Changing a nanobody against small nuclear ribonucleoprotein G

A methionine sits in a loop of small nuclear ribonucleoprotein G, offering a flexible, oily side chain to a partner. The site around it is mostly strand, with valines, a phenylalanine and a few polar and charged residues.

The target: MSKAHPPELKKFMDKKLSLKLNGGRLVQGILRGFDPFMNLVIDECVEMATSGQQNNIGMVVIRGNSIIMLEALERV

The starting nanobody: QVQLQESGGGLVQAGGSLRLSCTTSGRTDDLDFLSWFRQAPGEEREFVGAIVLFMDETYYADSVKGRFTISRDNAKNTFYLQMNSLKTEDTAVYYCAAGEGLASLRESSYPYWGQGTQVTVSS

Modelled complex:
């Protein structure tokens, strides 16, 4: 799937990302950390509900195997 | 199931140091993070800090940054909270907690908690 390599993730550090996860979940937040397997720490994470409601969930871990798509919302 | 047990609490003078331990057992393979919380009498549990297990990266509440350090010893299945430059406002029962998935590191809705250990900082 469309997973970034660890070197590519370094340029996204402290940048706002949009993530599409398994099960159709959509979250946005600030990249604070990662490992070689695309496991991420995301701060100020907001989940975008299908209703249009935004749910602030704070700092979270996202497992790399849950990520379908990742894109930067800020210039890197 | 995961079991957590804190130890190392006690009485210490302001400016002093204390190291807390949290020993883990059970099915720990699915855990993503371990957090420390504290609770003073009559107050809500307050986030202190967390360690993200896949990268050993730590995060702290602003009130303890630079004074508290989280570390781990995998051989002993133990996590530590090193508390330096203690203040009377650090007096509380300290808890370790563990979670997985999209649970927030800073919220107290974790599925696994220890029983707590009392820390008292005297002036």
């Amino acid at each position: 799937m469309s997973k970034a390599h660890p070197p590519e993730l370094k340029k996204f550090m402290d940048k706002k990302l949009s993530l599409k996860l398994n099960g159709g979940r959509l979250v946005q937040g600030i990249l604070r950390g990662f490992d070689p397997f695309m496991n991420l720490v995301i701060d100020e994470c907001v989940e975008m509900a299908t209703s249009g409601q935004q749910n602030n969930i704070g700092m979270v871990v996202i497992r790399g195997n849950s990520i379908i798509m990742l894109e930067a919302l800020e210039r890197v | 199931q995961v079991q957590l047990q804190e130890s190392g609490g006690g009485l210490v003078q302001a400016g002093g140091s204390l190291r807390l331990s949290c020993t883990t057992s059970g099915r720990t393979d699915d855990l993503d993070f371990l957090s420390w919380f504290r609770q003073a009498p009559g107050e809500e549990r307050e986030f202190v800090g967390a360690i993200v297990l896949f990268m050993d990266e730590t995060y702290y509440a602003d009130s303890v940054k630079g004074r508290f350090t989280i570390s781990r010893d995998n051989a002993k299945n133990t996590f530590y909270l090193q508390m330096n430059s203690l203040k009377t406002e650090d007096t509380a029962v300290y808890y370790c907690a563990a979670g997985e998935g999209l649970a927030s590191l800073r919220e107290s809705s974790y599925p696994y908690w220890g029983q707590g250990t009392q820390v008292t900082v005297s002036s």

Residues are numbered sequentially along each chain, not by an antibody scheme. Every structure and binding outcome here is a computer prediction rather than a measurement.

At the start, the binder's CDR2 lays V52, F54, M55 and Y59 across the site. In CDR3, L105 hydrogen-bonds backbone to backbone with that methionine, target M59, while R106 forms a salt bridge with target D43. In CDR1, D32 pairs with target R63. Each round changes the working design, meaning the best nanobody so far.

1. Q: Does V52L/Y59S improve or worsen predicted binding? A: It worsens it greatly. In CDR2, V52 rests on target V41 and V61, and Y59 on target V41 and M59. The variant cannot be placed reliably, so it has no new contacts to read. Leucine may crowd the valines, or serine may leave an oily patch uncovered. We keep the starting design.

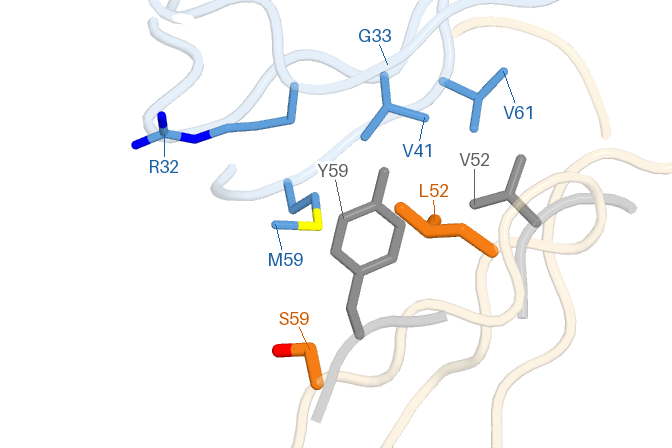
V52L/Y59S near target V41, M59 and V61, with old side chains gray, new ones orange and target residues blue. Dashes in these pictures mark polar contacts in a single prediction; the text goes by what most predictions agree on, which may be fewer bonds.

2. Q: Before we order L34M/E100V, is it expected to hurt binding? A: No, it is essentially neutral. Neither binder position, 34 in CDR1 or 100 in CDR3, keeps hold of the target before or after, which may be why even losing a charge matters little. The working design stands.

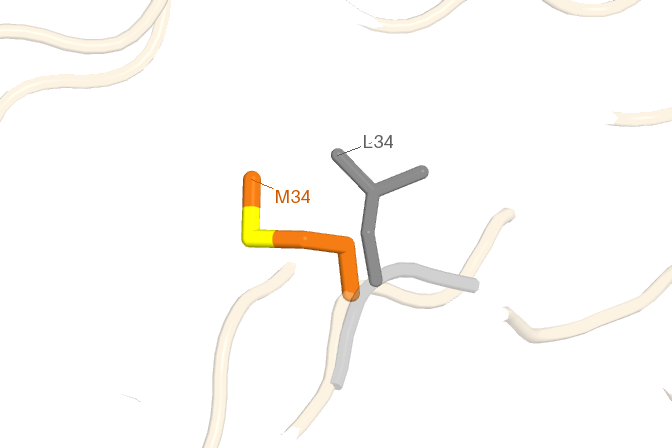
L34M, with no target residue near enough to draw.

3. Q: Is M55L predicted to bind worse than the working design? A: No, better. Leucine lies against target G33 and F34, as methionine does. Elsewhere, binder D30 gains a backbone hydrogen bond to target R63, and binder F54 reaches target V41. Perhaps the less flexible side chain settles CDR2 against the strand. M55L is carried forward.

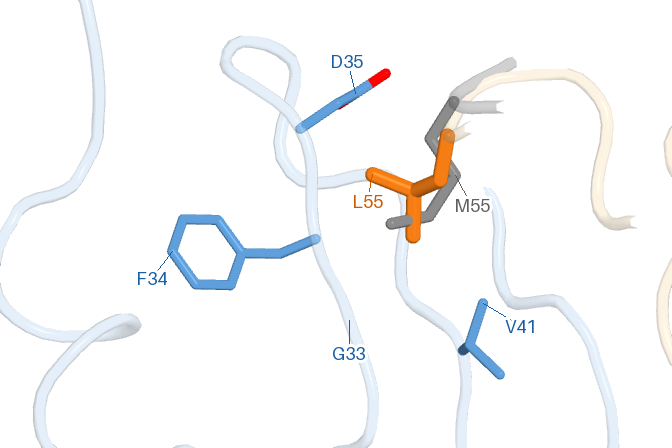
M55L beside target G33, F34, D35 and V41.

4. Q: In which direction does D30N/L102G push modelled binding? A: Downward. In CDR1, N30 loses the hydrogen bond to target R63. In CDR3, G102 trades leucine's packing against target V60 and I62 for a backbone hydrogen bond with target V61. Removing a negative charge near an arginine could be costly, but so could the lost packing, and this round cannot separate them. The pair is dropped.

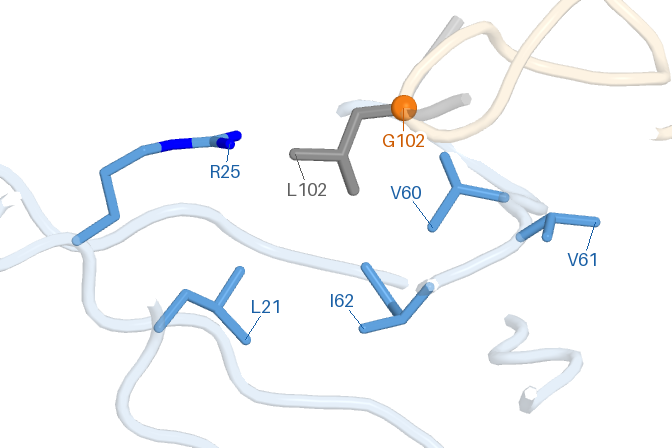
L102G near target V60, V61 and I62.

5. Q: Should L102G/A103G count as a predicted gain in binding? A: Yes, it gains. G102 again swaps side-chain packing for the backbone bond to target V61. G103 brushes target M59 and V60, as alanine does, and now V61 too. Glycines may let CDR3 bend closer to the strand. Since L102G also appears in round 4, either D30N does the harm there or A103G supplies the benefit here. Both glycines join the working design.

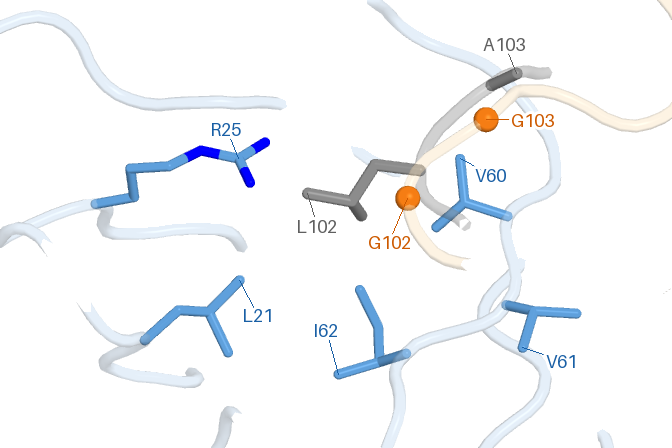
L102G/A103G with target L21, R25, V60, V61 and I62.

6. Q: True or false: L55F/L105I changes computed binding very little. A: False; it deteriorates. F55 adds target D35 and V41 to leucine's contacts, while neighboring binder F54 loses those same residues and target L40, suggesting that the rings compete for space. I105 keeps the backbone bond to target M59 but lets go of target V60. Neither change is kept.

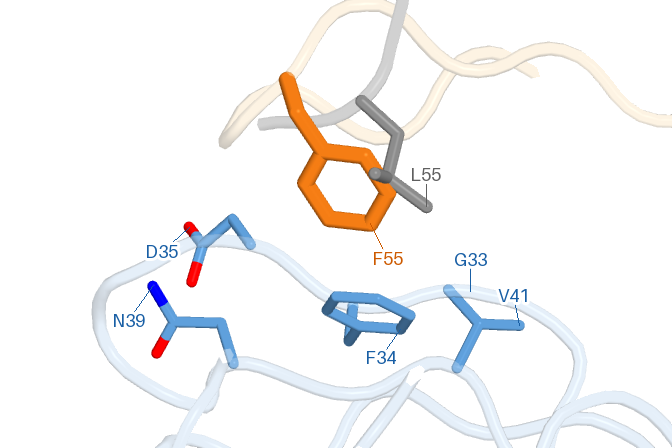
L55F among target G33, F34, D35, N39 and V41.

7. Q: Can you tell whether Y59L/G103Y improves or worsens predicted binding? A: It worsens it sharply. In the working design, Y59 leans on target M59 and G103 skims target M59 through V61; the variant finds no dependable placement. Losing the ring at 59 or forcing one into the CDR3 bend could each be responsible. We discard both.

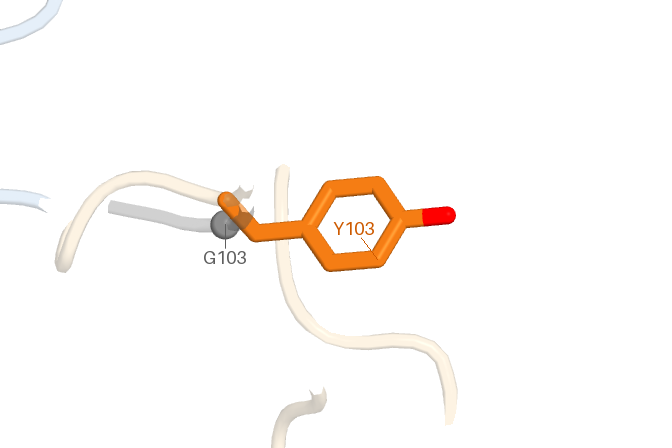
G103Y, with no target residue within drawing distance.

8. Q: Before G103I/R106W goes on the order sheet, is it predicted to hurt? A: Yes, binding suffers. I103 only grazes the same target residues as glycine, so its bulk buys no packing. W106 lies against target G58 and M59 but, being uncharged, cannot keep arginine's salt bridge to target D43. That is a plausible cost, though not an isolated one. The working design stays.

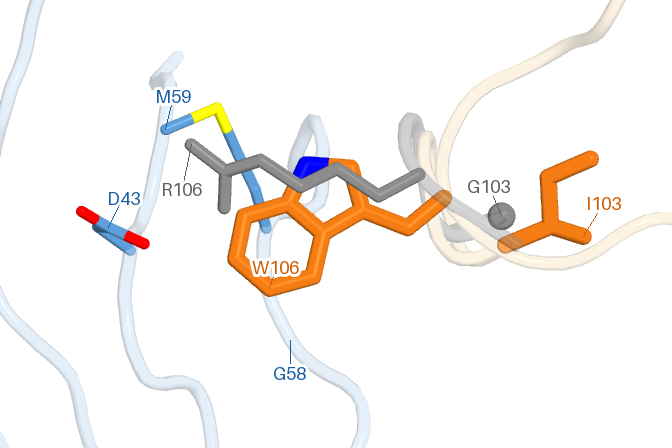
G103I/R106W near target D43, G58 and M59.

9. Q: Is Y59L/G102K modelled as a worse binder than the working design? A: Yes, far worse. L59 still meets target M59, but K102 loses the backbone bond to target V61 and merely brushes target I57 and V60. Binder G101 takes over that bond and binder F33 gains packing, while binder V52, F54 and S104 lose contact with target V61, L40 and I57, respectively. CDR3 seems to slip, perhaps to accommodate lysine. Both changes are set aside.

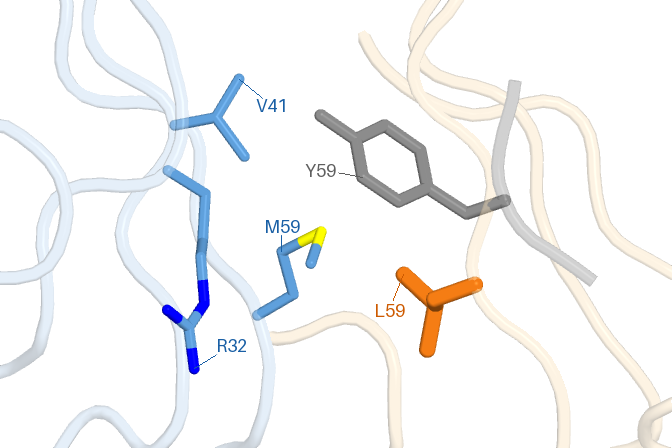
Y59L beside target R32, V41 and M59.

10. Q: Which way does V52E/G101M push expected binding? A: Steeply downward. No trustworthy bound arrangement emerges. Glutamate would put a charge where V52 meets the oily target V41 and V61, and methionine would add bulk where G101 passes close to target V61 and R63. Either could spoil the fit, and neither is retained.

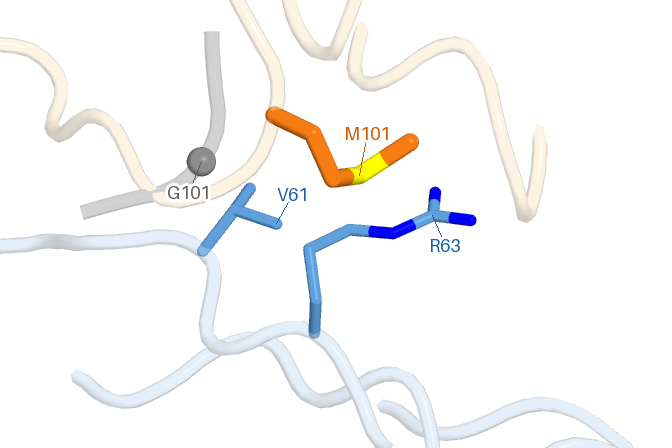
G101M laid onto the earlier design's pose, near target V61 and R63.

11. Q: Should V52P be considered a gain-of-binding variant? A: No, it is predicted to lose binding. Proline holds target V41 but gives up target V61. Farther off, the backbone bond to target V61 moves from binder G102 to G103, binder L105 leaves target V60, and binder R106 loses its salt bridge. Proline's constrained backbone may shift how the whole nanobody sits. Valine stays.

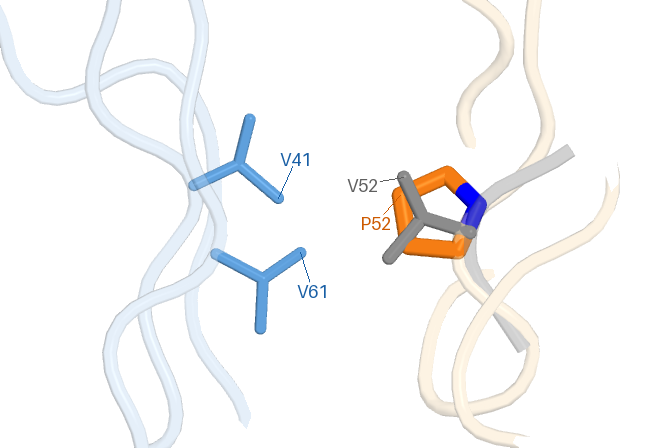
V52P with target V41 and V61.

12. Q: True or false: L34V/G99N makes little difference to predicted binding. A: False; it improves greatly. Neither position, in CDR1 and CDR3 respectively, touches the target steadily before or after. Yet binder F33 now settles on target M59 and V60, and the bond to target V61 passes from binder G102 to G103. Binder V52 releases target V61, and binder L55 releases target F34. The loops may be reshaped from within, but similar shifts accompany losses in rounds 9 and 11, so contacts alone do not explain the gain. Both changes are carried forward.

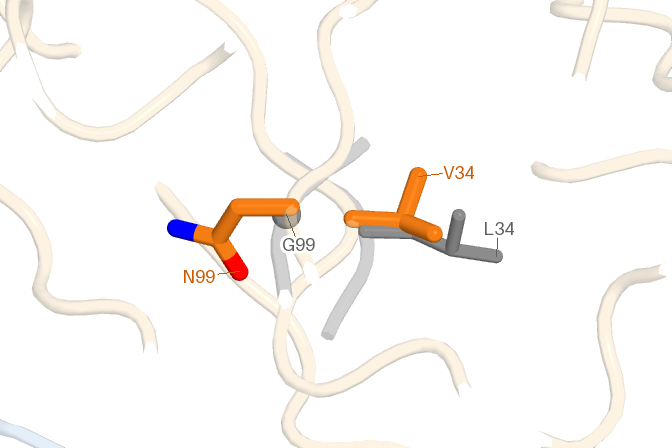
L34V/G99N, with no target residue close enough to show.

13. Q: Does F54D improve or worsen computed binding? A: It worsens it severely. Binder F54 nestles among target F34, D35, N39, L40, V41 and V61, and with aspartate the complex has no reliable arrangement. The likely reason is that a broad nonpolar surface disappears and a negative charge arrives beside target D35. Phenylalanine remains.

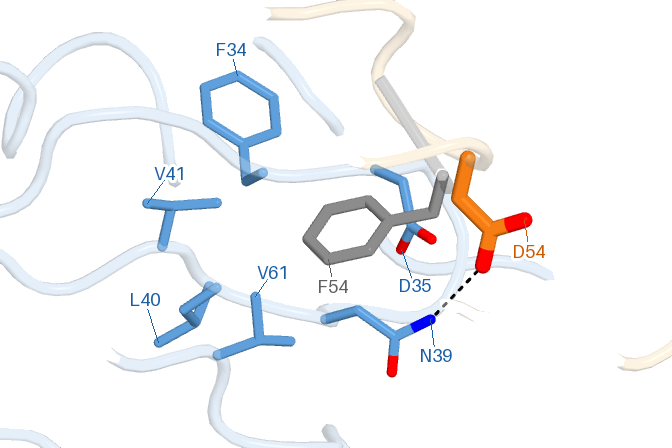
F54D among target F34, D35, N39, L40, V41 and V61.

14. Q: Before ordering F54V/S104I, should we expect it to hurt binding? A: Yes, badly. V54 seems too short, only grazing the pocket that phenylalanine fills. In CDR3, S104 rests on target V60, whereas I104 packs against target M59 and bonds to its backbone. Binder G103 and L105 both lose their backbone bonds to the target. With CDR2 and CDR3 disturbed together, we cannot divide the blame. The variant is dropped.

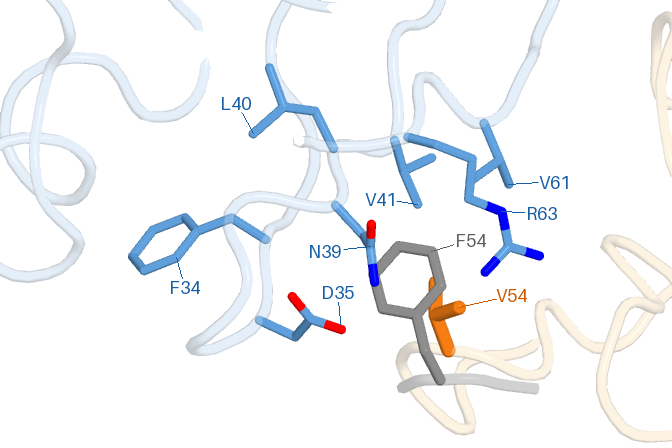
F54V near target D35, N39, V41, V61 and R63.

15. Q: Is F54M/Y59W worse in predicted binding than the working design? A: Yes, much worse. M54 keeps most of phenylalanine's contacts but misses target V61, and W59 sits on target M59 as tyrosine does. Target V41 gains binder L55 and loses binder V52. These modest shifts hardly explain so large a fall, though exact ring shape may matter at either position. We keep neither change.

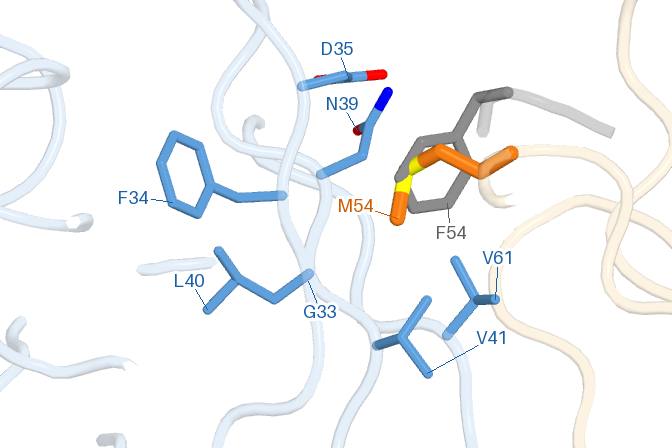
F54M with target F34, D35, N39, L40, V41 and V61.

16. Q: In which direction does L31I/R106G push modelled binding? A: Far downward. In CDR1, I31 loses leucine's faint touch on target R63. Binder R106 by now lies against target I57, and glycine gives that up for a glancing contact with target M59. Although binder D32, V52 and L55 gain some packing, binder F33 lifts off target M59 and V60, and binder F54 off target F34. Arginine's long side chain may help brace the interface. The working design is unchanged.

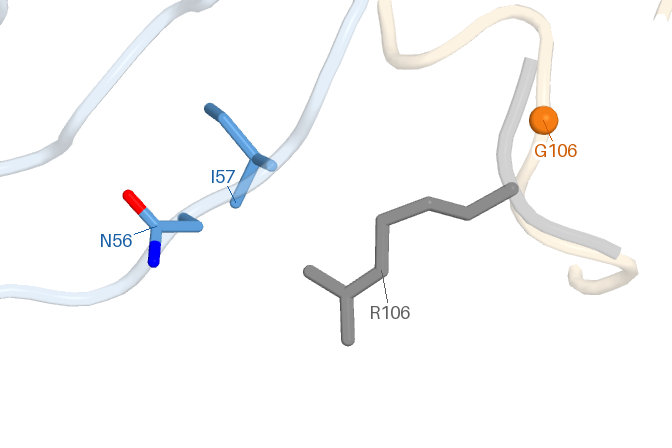
R106G beside target N56 and I57.

The best design overall is the one from round 12. It carries L34V/M55L/G99N/L102G/A103G, has a confidently modelled interface, and is predicted to bind far better than the start.

Its sequence: QVQLQESGGGLVQAGGSLRLSCTTSGRTDDLDFVSWFRQAPGEEREFVGAIVLFLDETYYADSVKGRFTISRDNAKNTFYLQMNSLKTEDTAVYYCAANEGGGSLRESSYPYWGQGTQVTVSS

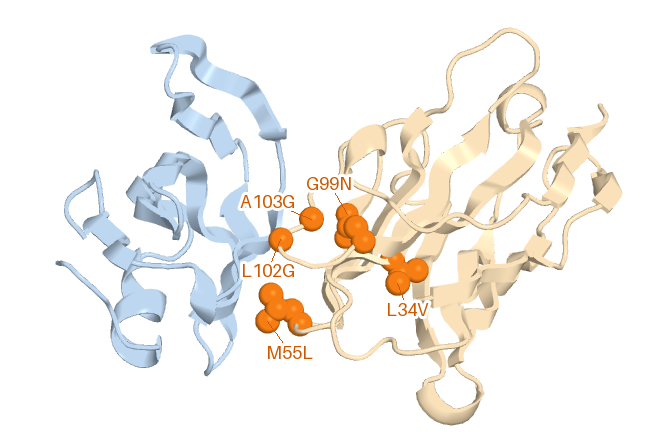
The whole final complex, with the target pale blue, the binder pale orange and side chains that differ from the start as orange spheres.

What does this target want from a binder? In CDR2, the predictions favor closely fitted nonpolar side chains: phenylalanine at 54 in the pocket around target L40, V41 and V61, valine at 52, and leucine at 55. They also favor tyrosine at 59 against target M59, although its replacements all come paired with other changes. In CDR1, the favored design has aromatic F33 over target M59 through V61 and acidic D32 paired with target R63.

In CDR3, the predictions favor backbone pairing, with glycines at 102 and 103, hydrogen bonds from G103 to target V61 and from L105 to target M59, and a long arginine at 106. Away from direct contact, they favor binder V34 and N99 together. They disfavor aspartate at 54 and proline at 52 and, on the less certain evidence of paired changes, a charge at 52, a smaller side chain at 54, a ring at 55, and bulk at 101 through 103.